# Nanobody design against ribosomal protein bS20c

The target is small ribosomal subunit protein bS20c from Rhodymeniophycidae.

Target sequence: MSQISSTTKKKRITLRNRHRNKRYKLSIKVAIKRYLSSVQSSQNNEKISTICQKNLSLVYKRIDKAVKRKVMHQNTASRKKAKLAKIINYTSIN

Starting nanobody, numbered sequentially along the chain: QVQLVESGGGLVQPGRSLRLSCAASGYISDRYTMAWYRQAPGKQRELVASIYGSVYEEYADSVKGRFTISRDNGKNTVYLQMNSLKPEDTAVYYCNVRNGKYWGQGTQVTVSS

Backbone model:
Amino acid sequence: MSQISSTTKKKRITLRNRHRNKRYKLSIKVAIKRYLSSVQSSQNNEKISTICQKNLSLVYKRIDKAVKRKVMHQNTASRKKAKLAKIINYTSIN
Amino acid sequence: QVQLVESGGGLVQPGRSLRLSCAASGYISDRYTMAWYRQAPGKQRELVASIYGSVYEEYADSVKGRFTISRDNGKNTVYLQMNSLKPEDTAVYYCNVRNGKYWGQGTQVTVSS
């Protein structure tokens, strides 16, 4: 087996996987930013809106996809979802 | 109706730590977002850290792993623990509540040899 050919192929696969994982992580980051922005807007109006709940659902979808693709571990995903969901509970205690 | 007062700034050497405090003079519900911003000379004010509903923290990439935001709901106080300070952290640091509704007057942090 050629060590040079095996090493080059390994390097290409590693770089491809890093770029793919970055795209999944960025997708989650963007969804979280959208969700947090909608929560902050509700705080200024002092109401929870259906937009916040819709945006949280999107965050869940993106996290679940990252878990399916093994970009994020299930335990990390569960903790992140739980923390983000609690934000709505705190803001709705009117 | 809420007045915010920052404290804890100063002149420190690179690699050292500072802890900023922001005390509120009125009631602040624990559901309000609290944040730290900073502004260096000639630059726009930028978000450093936010704490949402006392349960979720967000950080600027440039400070992640070095800074920690925390909140003491019983004392209406938010903190910014700043470790491993760098010269590029030099700025006036501002406390903010409710997405920009209430602002403090700022505290200067200078990191210099």
């Amino acid at each position: 087996m050629s060590q040079i050919s095996s090493t080059t192929k390994k390097k290409r696969i590693t770089l491809r996987n890093r770029h793919r994982n970055k795209r999944y992580k960025l997708s989650i980051k963007v969804a979280i930013k959208r969700y947090l922005s909608s929560v902050q807007s509700s705080q200024n109006n002092e109401k929870i809106s259906t937009i916040c709940q819709k945006n949280l659902s999107l965050v869940y979808k993106r996290i679940d996809k990252a878990v399916k693709r093994k970009v994020m571990h299930q335990n990390t995903a569960s903790r992140k979802k739980a923390k983000l969901a609690k934000i709505i509970n705190y803001t709705s205690i009117n | 109706q809420v007045q915010l007062v920052e404290s804890g700034g100063g002149l420190v050497q690179p690699g050292r730590s500072l802890r900023l405090s922001c005390a509120a003079s009125g009631y602040i519900s624990d559901r309000y977002t609290m944040a730290w911003y900073r502004q260096a000379p000639g630059k726009q004010r930028e978000l450093v850290a936010s704490i949402y509903g006392s349960v979720y923290e967000e950080y600027a990439d440039s400070v992640k792993g070095r800074f920690t935001i925390s909140r003491d709901n019983g004392k209406n106080t938010v903190y910014l623990q700043m470790n491993s300070l760098k010269p590029e952290d030099t700025a006036v640091y501002y406390c903010n509540v409710r997405n920009g509704k209430y602002w403090g007057q700022g505290t200067q942090v200078t990191v210099s040899s």

Every structure and binding outcome described here is computed rather than measured.

Step 1. Changing the binder's arginine 31 to valine, tyrosine 52 to glutamate and tyrosine 56 to threonine is predicted to diminish binding. In the parent (the best design so far), Arg31 in CDR1 lies against target Tyr90, Thr91 and Asn94, while both CDR2 tyrosines cover target Leu36 and Ile87. The variant cannot be placed reliably. Stripping two rings from a hydrophobic patch is a plausible cause, though no replacement is isolated.

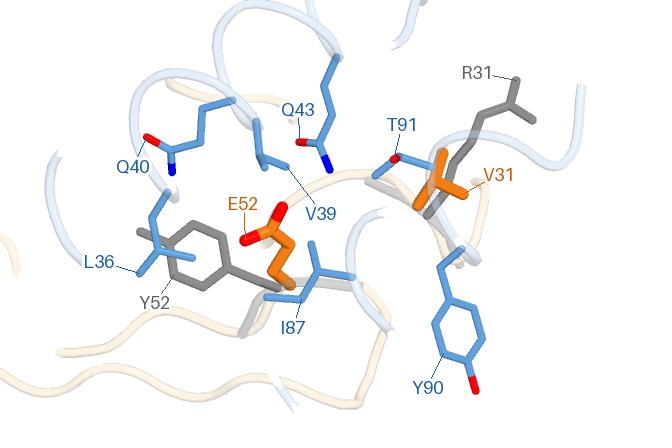
Arginine 31 to valine and tyrosine 52 to glutamate, overlaid on the parent's pose near target Leu36, Ile87 and Tyr90, with old side chains gray, new ones orange and target residues blue. Only one of the repeated predictions is pictured each time, with dashes for its possible hydrogen bonds; only those that persist from model to model count as bonds in the text.

Step 2. Tyrosine 32 to leucine with tyrosine 52 to arginine is also predicted to diminish binding. The parent's Tyr32 hydrogen-bonds to target Glu46, which a leucine side chain cannot do, and arginine would bring a charge beside target Leu36 and Ile87. Either could matter, but the variant's pose is uncertain.

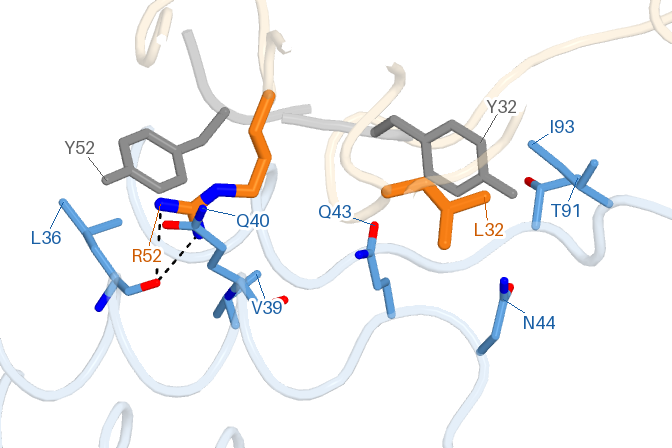
Tyrosine 52 to arginine and tyrosine 32 to leucine, with target Leu36, Val39, Gln40 and Gln43.

Step 3. Together, aspartate 30 to leucine, tyrosine 52 to phenylalanine and glutamate 57 to aspartate are predicted to boost binding. Leu30 keeps the contact with target Tyr90. Phe52 retains target Leu36 and Ile87 and trades Gln40 for Val39 and Tyr90, a greasier setting that suits a ring without a hydroxyl. Asp57 forms a salt bridge with target Lys83, where glutamate had no stable partner. The binder shifts, bringing Tyr32 onto target Gln40 and Tyr56 onto target Ile32, while giving up hydrogen bonds from Thr33 and the Arg31 backbone to target Gln43. The credit cannot be divided, and all three replacements carry forward.

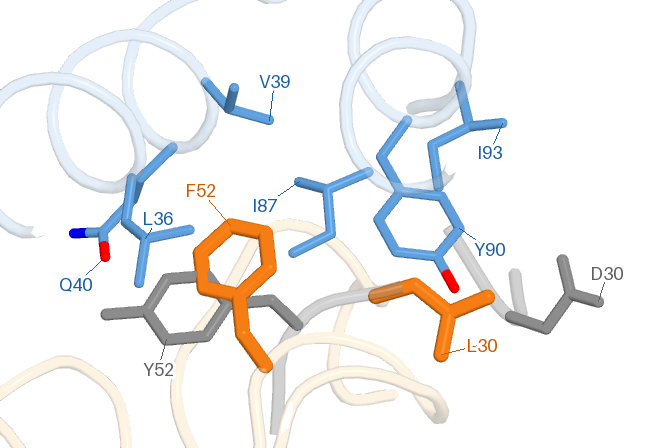
Tyrosine 52 to phenylalanine and aspartate 30 to leucine, with target Leu36, Val39, Ile87 and Tyr90.

Step 4. Predicted binding diminishes with tyrosine 27 to asparagine, tyrosine 56 to asparagine and asparagine 99 to aspartate. The parent's Tyr27 and Asn99 only graze the target, whereas Tyr56 sits among target Ile32, Leu36, Leu84 and Ile87. No dependable pose emerges, and losing that ring is the likeliest reason.

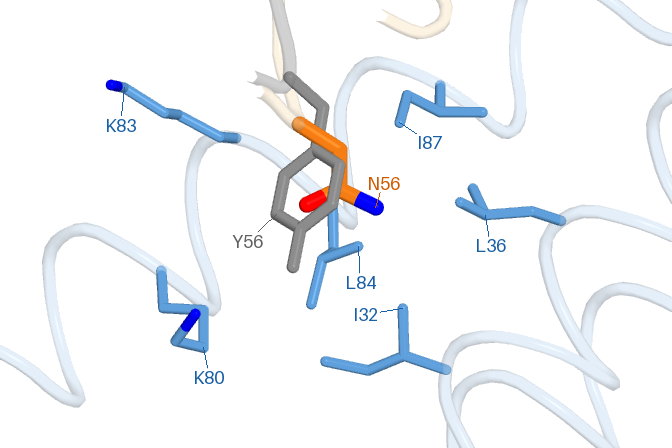
Tyrosine 56 to asparagine, overlaid on the parent's pose near target Ile32, Leu36, Leu84 and Ile87.

Step 5. Serine 29 to glycine plus asparagine 99 to phenylalanine is predicted to diminish binding. In CDR3, Phe99 turns a marginal contact into packing against target Lys33, Leu36, Ser37 and Gln40. In CDR1, however, Gly29 loses a faint touch on target Asn94, Leu30 leaves target Tyr90, and Arg31 swaps its hydrogen bond to the target's Ile93 backbone for one to Ser42. These losses may outweigh the new packing.

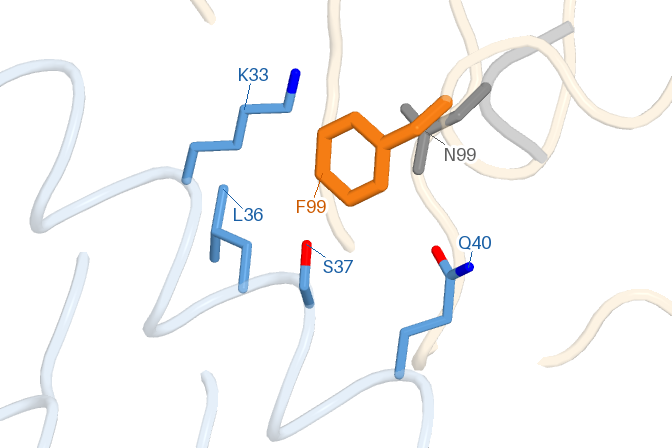
Asparagine 99 to phenylalanine, with target Lys33, Leu36, Ser37 and Gln40.

Step 6. On its own, glycine 53 to leucine is predicted to diminish binding. Glycine hardly reaches target Tyr90. Leu53 and Val55 now both press against it, but the binder's Leu30 and Arg31 lose that ring, and Arg31 also loses its bond to the target's Ile93 backbone. The added bulk in CDR2 seems to displace CDR1.

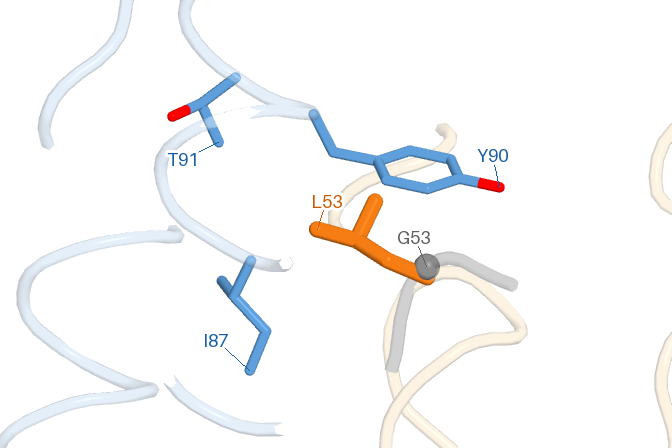
Glycine 53 to leucine, with target Ile87, Tyr90 and Thr91.

Step 7. Changing tyrosine 56 to lysine is predicted to diminish binding. The variant has no trustworthy pose, probably because a flexible, charged chain cannot stand in for a broad ring among target Ile32, Leu36, Leu84 and Ile87. This single replacement shows that Tyr56 matters in its own right.

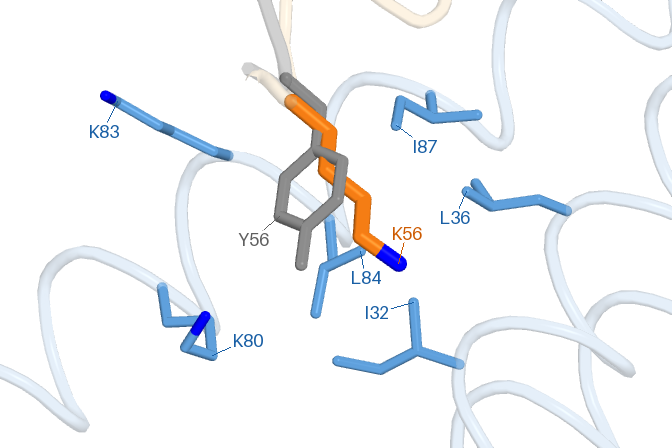
Tyrosine 56 to lysine, overlaid on the parent's pose near target Ile32, Leu36, Leu84 and Ile87.

Step 8. Glycine 53 to glutamine diminishes predicted binding. The parent's glycine just brushes target Tyr90, and the variant's contacts are too uncertain to read. With both a polar and a nonpolar replacement faring worse, the position may need glycine's small size or backbone freedom.

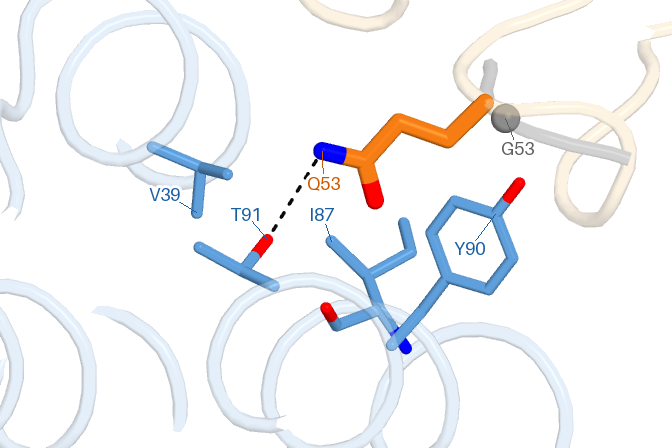
Glycine 53 to glutamine, with target Val39, Ile87, Tyr90 and Thr91.

Step 9. The combination of tyrosine 27 to glutamine, serine 29 to methionine and tyrosine 56 to glycine is predicted to diminish binding. In the parent, the first two positions only skim target Asn94. The model cannot settle on a pose, as with every earlier removal of Tyr56, so uncovering the target's hydrophobic patch is the leading explanation.

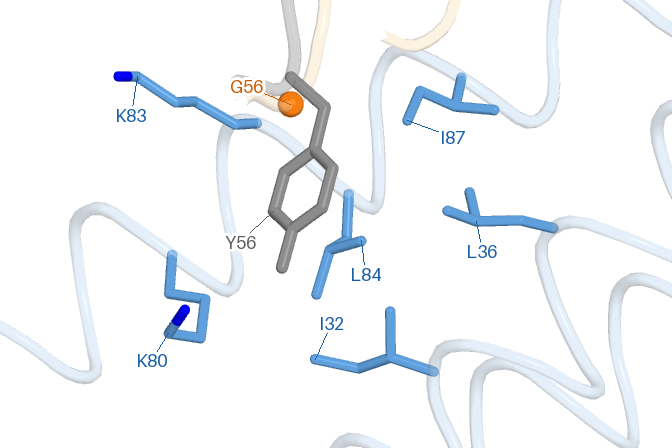
Tyrosine 56 to glycine, overlaid on the parent's pose near target Ile32, Leu36, Leu84 and Ile87.

Step 10. Tyrosine 32 to phenylalanine leaves predicted binding about the same. Either ring rests on target Gln40, suggesting that the hydroxyl adds little in this pose. The parent keeps Tyr32.

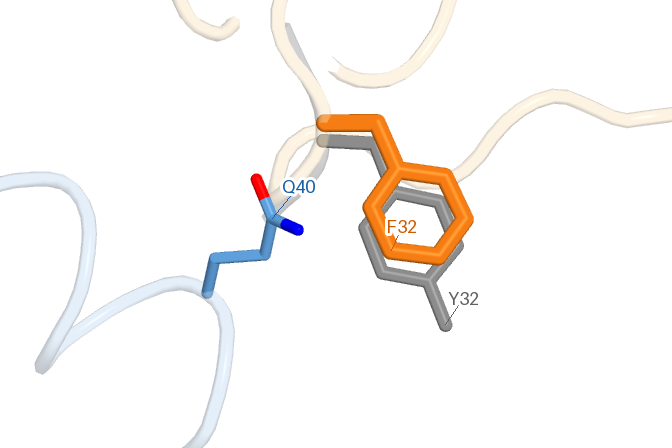
Tyrosine 32 to phenylalanine, with target Gln40.

Step 11. Serine 29 to glycine, now alone, is predicted to diminish binding. The light contact with target Asn94 disappears, along with the hydrogen bond from binder Arg31 to the target's Ile93 backbone, as in step 5. Glycine may loosen the loop that holds Arg31 in place.

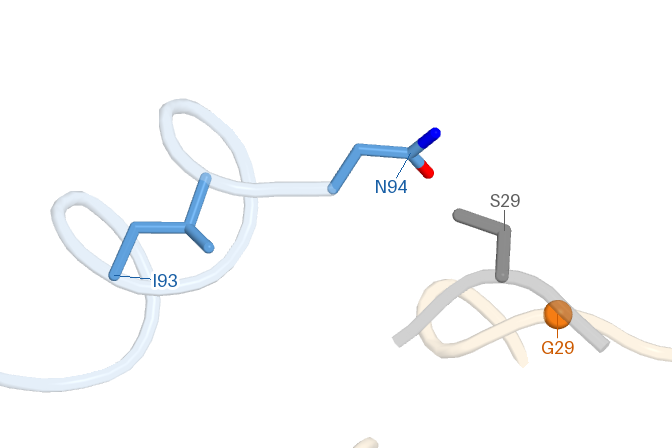
Serine 29 to glycine, with target Ile93 and Asn94.

Step 12. Tyrosine 32 to lysine with phenylalanine 52 to aspartate is predicted to diminish binding sharply. The parent's Tyr32 meets target Gln40, and its Phe52 nestles among target Leu36, Val39, Ile87 and Tyr90. The variant lacks a credible pose. Burying a carboxylate in that nonpolar site is probably the larger cost, although the two effects are not separated.

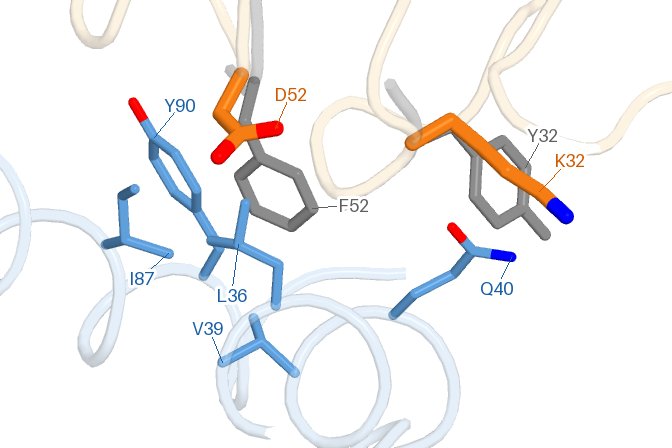
Phenylalanine 52 to aspartate and tyrosine 32 to lysine, overlaid on the parent's pose near target Leu36, Val39, Gln40 and Ile87.

Step 13. Changing arginine 31 to lysine is predicted to boost binding. Both residues lie against target Gln40 and Tyr90 and hydrogen-bond to the Ile93 backbone. Lysine gives up target Gln43 but adds packing on Ile93 and hydrogen bonds to both the backbone and side chain of Ser42. Its compact ammonium group may fit between these target loop residues better than arginine's broad tip. Lys31 carries forward.

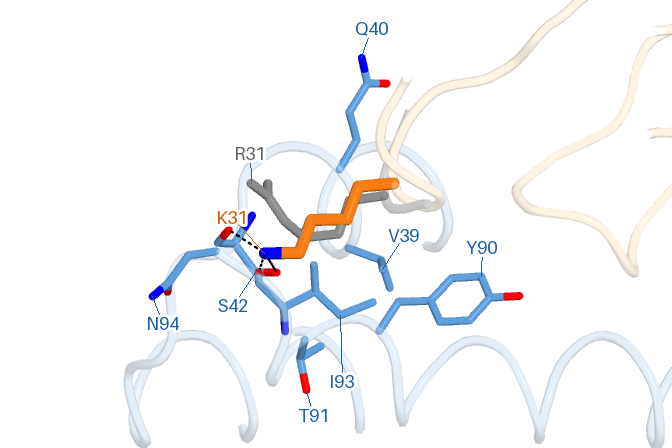
Arginine 31 to lysine, with target Gln40, Ser42, Tyr90 and Ile93.

Step 14. Predicted binding diminishes with lysine 31 to arginine and aspartate 57 to serine. Arginine still bonds to the target backbone but misses the Ser42 side chain. Ser57 loses the salt bridge to target Lys83, and Tyr56 loses a hydrogen bond to target Lys80. A new bond from binder Asn99 to target Gln40 apparently does not compensate. Since arginine alone already trails lysine, the cost of Ser57 is unclear.

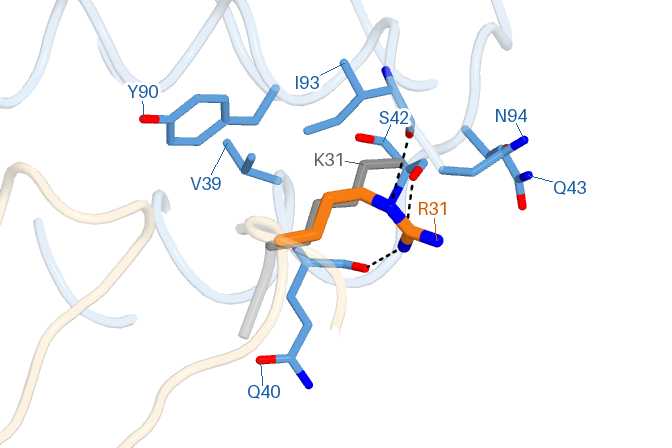
Lysine 31 to arginine, with target Gln40, Ser42, Tyr90 and Ile93.

Step 15. Serine 54 to aspartate plus valine 55 to isoleucine is predicted to boost binding. Asp54 hydrogen-bonds to target Tyr90, which serine scarcely reached. Where Val55 touched target Ile87, the larger Ile55 spans target Lys83, Lys86 and Tyr90. The binder's Tyr56 gains packing on target Lys80, while Phe52 lets go of target Tyr90. The new bond, the wider packing or both may be responsible, and both replacements carry forward.

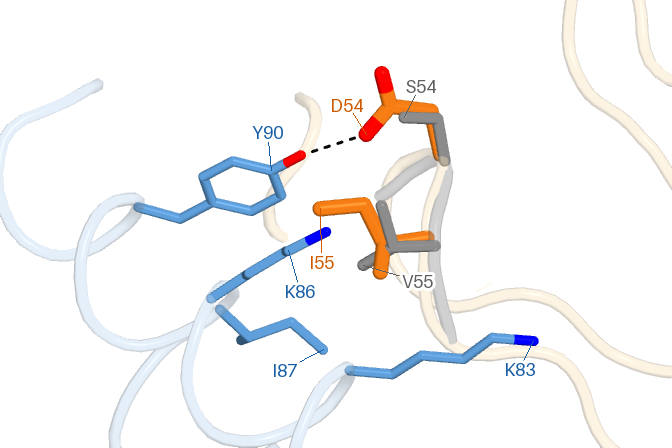
Valine 55 to isoleucine and serine 54 to aspartate, with target Lys83, Lys86, Ile87 and Tyr90.

Step 16. With tyrosine 32 to arginine and lysine 101 to aspartate, predicted binding is essentially unchanged. Arg32 leans on target Gln40 as tyrosine did, and position 101 in CDR3 makes no lasting contact with either charge. Neither replacement is kept.

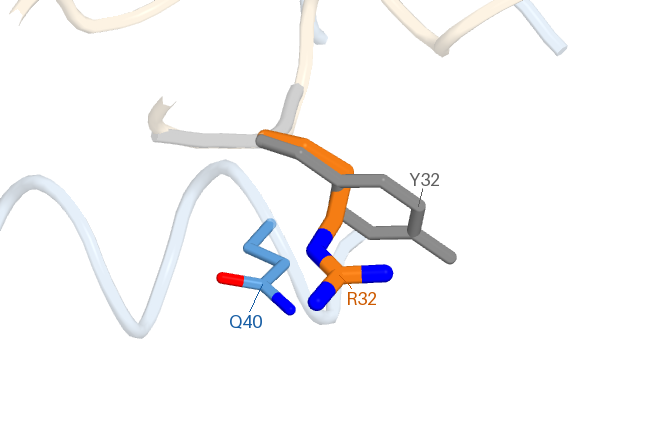
Tyrosine 32 to arginine, with target Gln40.

Step 17. Changing lysine 31 to tyrosine, isoleucine 55 to tyrosine and aspartate 57 to tyrosine is predicted to diminish binding greatly. This removes the amine that bonds to target Ser42 and Ile93 and the carboxylate paired with target Lys83, and adds bulk beside target Lys86 and Tyr90. Any of these could contribute, and there is no reliable pose to distinguish them.

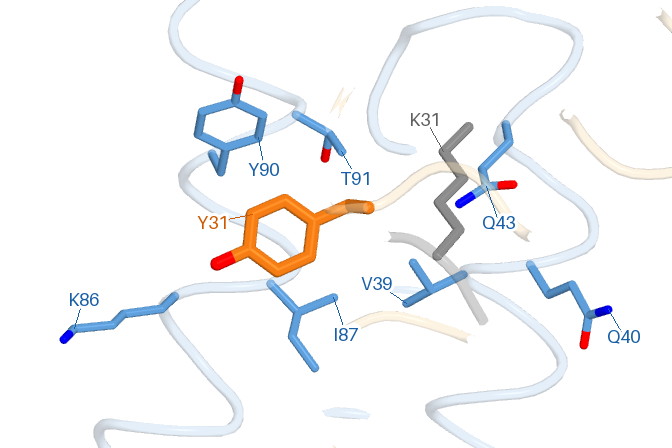
Lysine 31 to tyrosine, with target Gln40, Gln43, Tyr90 and Thr91.

Step 18. Lysine 31 to leucine with phenylalanine 52 to tyrosine strongly diminishes predicted binding. Leu31 touches target Tyr90 and makes a backbone hydrogen bond to target Gln40, but lysine's bonds to target Ser42 and Ile93 are gone. Tyr52 exchanges target Val39 for Tyr90, which binder Ile55 no longer reaches. The lost bonds and rearranged packing seem to outweigh a new salt bridge from binder Glu58 to target Lys80.

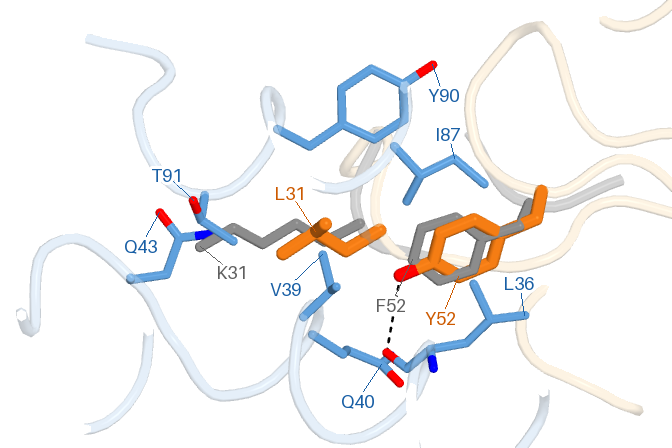
Lysine 31 to leucine and phenylalanine 52 to tyrosine, with target Leu36, Val39, Gln40, Ile87 and Tyr90.

The best design is the one from step 15, which differs from the start by Leu30, Lys31, Phe52, Asp54, Ile55 and Asp57. It is predicted to bind far better than the starting nanobody, with moderate confidence in the modelled interface.

Final sequence: QVQLVESGGGLVQPGRSLRLSCAASGYISLKYTMAWYRQAPGKQRELVASIFGDIYDEYADSVKGRFTISRDNGKNTVYLQMNSLKPEDTAVYYCNVRNGKYWGQGTQVTVSS

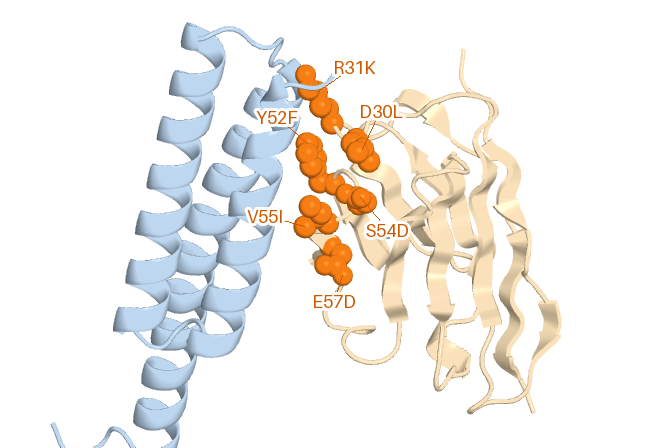
The final complex, with the target pale blue, the binder pale orange and side chains that differ from the start as orange spheres.

The predictions favor a binder whose CDR2 covers the target's hydrophobic helical surface with aromatic rings: Phe52 on target Leu36, Val39 and Ile87, and Tyr56 on target Ile32, Leu36, Leu84 and Ile87. Around them, the favored design pairs Asp54 with target Tyr90 and Asp57 with target Lys83, and lays aliphatic Leu30 and Ile55 against target Tyr90, though none of these four was tested alone. In CDR1, lysine is preferred at position 31, where it hydrogen-bonds to target Ser42 and Ile93. Position 32 is more tolerant, with tyrosine, phenylalanine or arginine all resting on target Gln40.

The predictions argue against small or charged residues at binder positions 52 and 56, bulk at 53, glycine at 29 and replacing Lys31. They also disfavor extra packing that comes at the expense of CDR1's contacts with target Tyr90 and Ile93.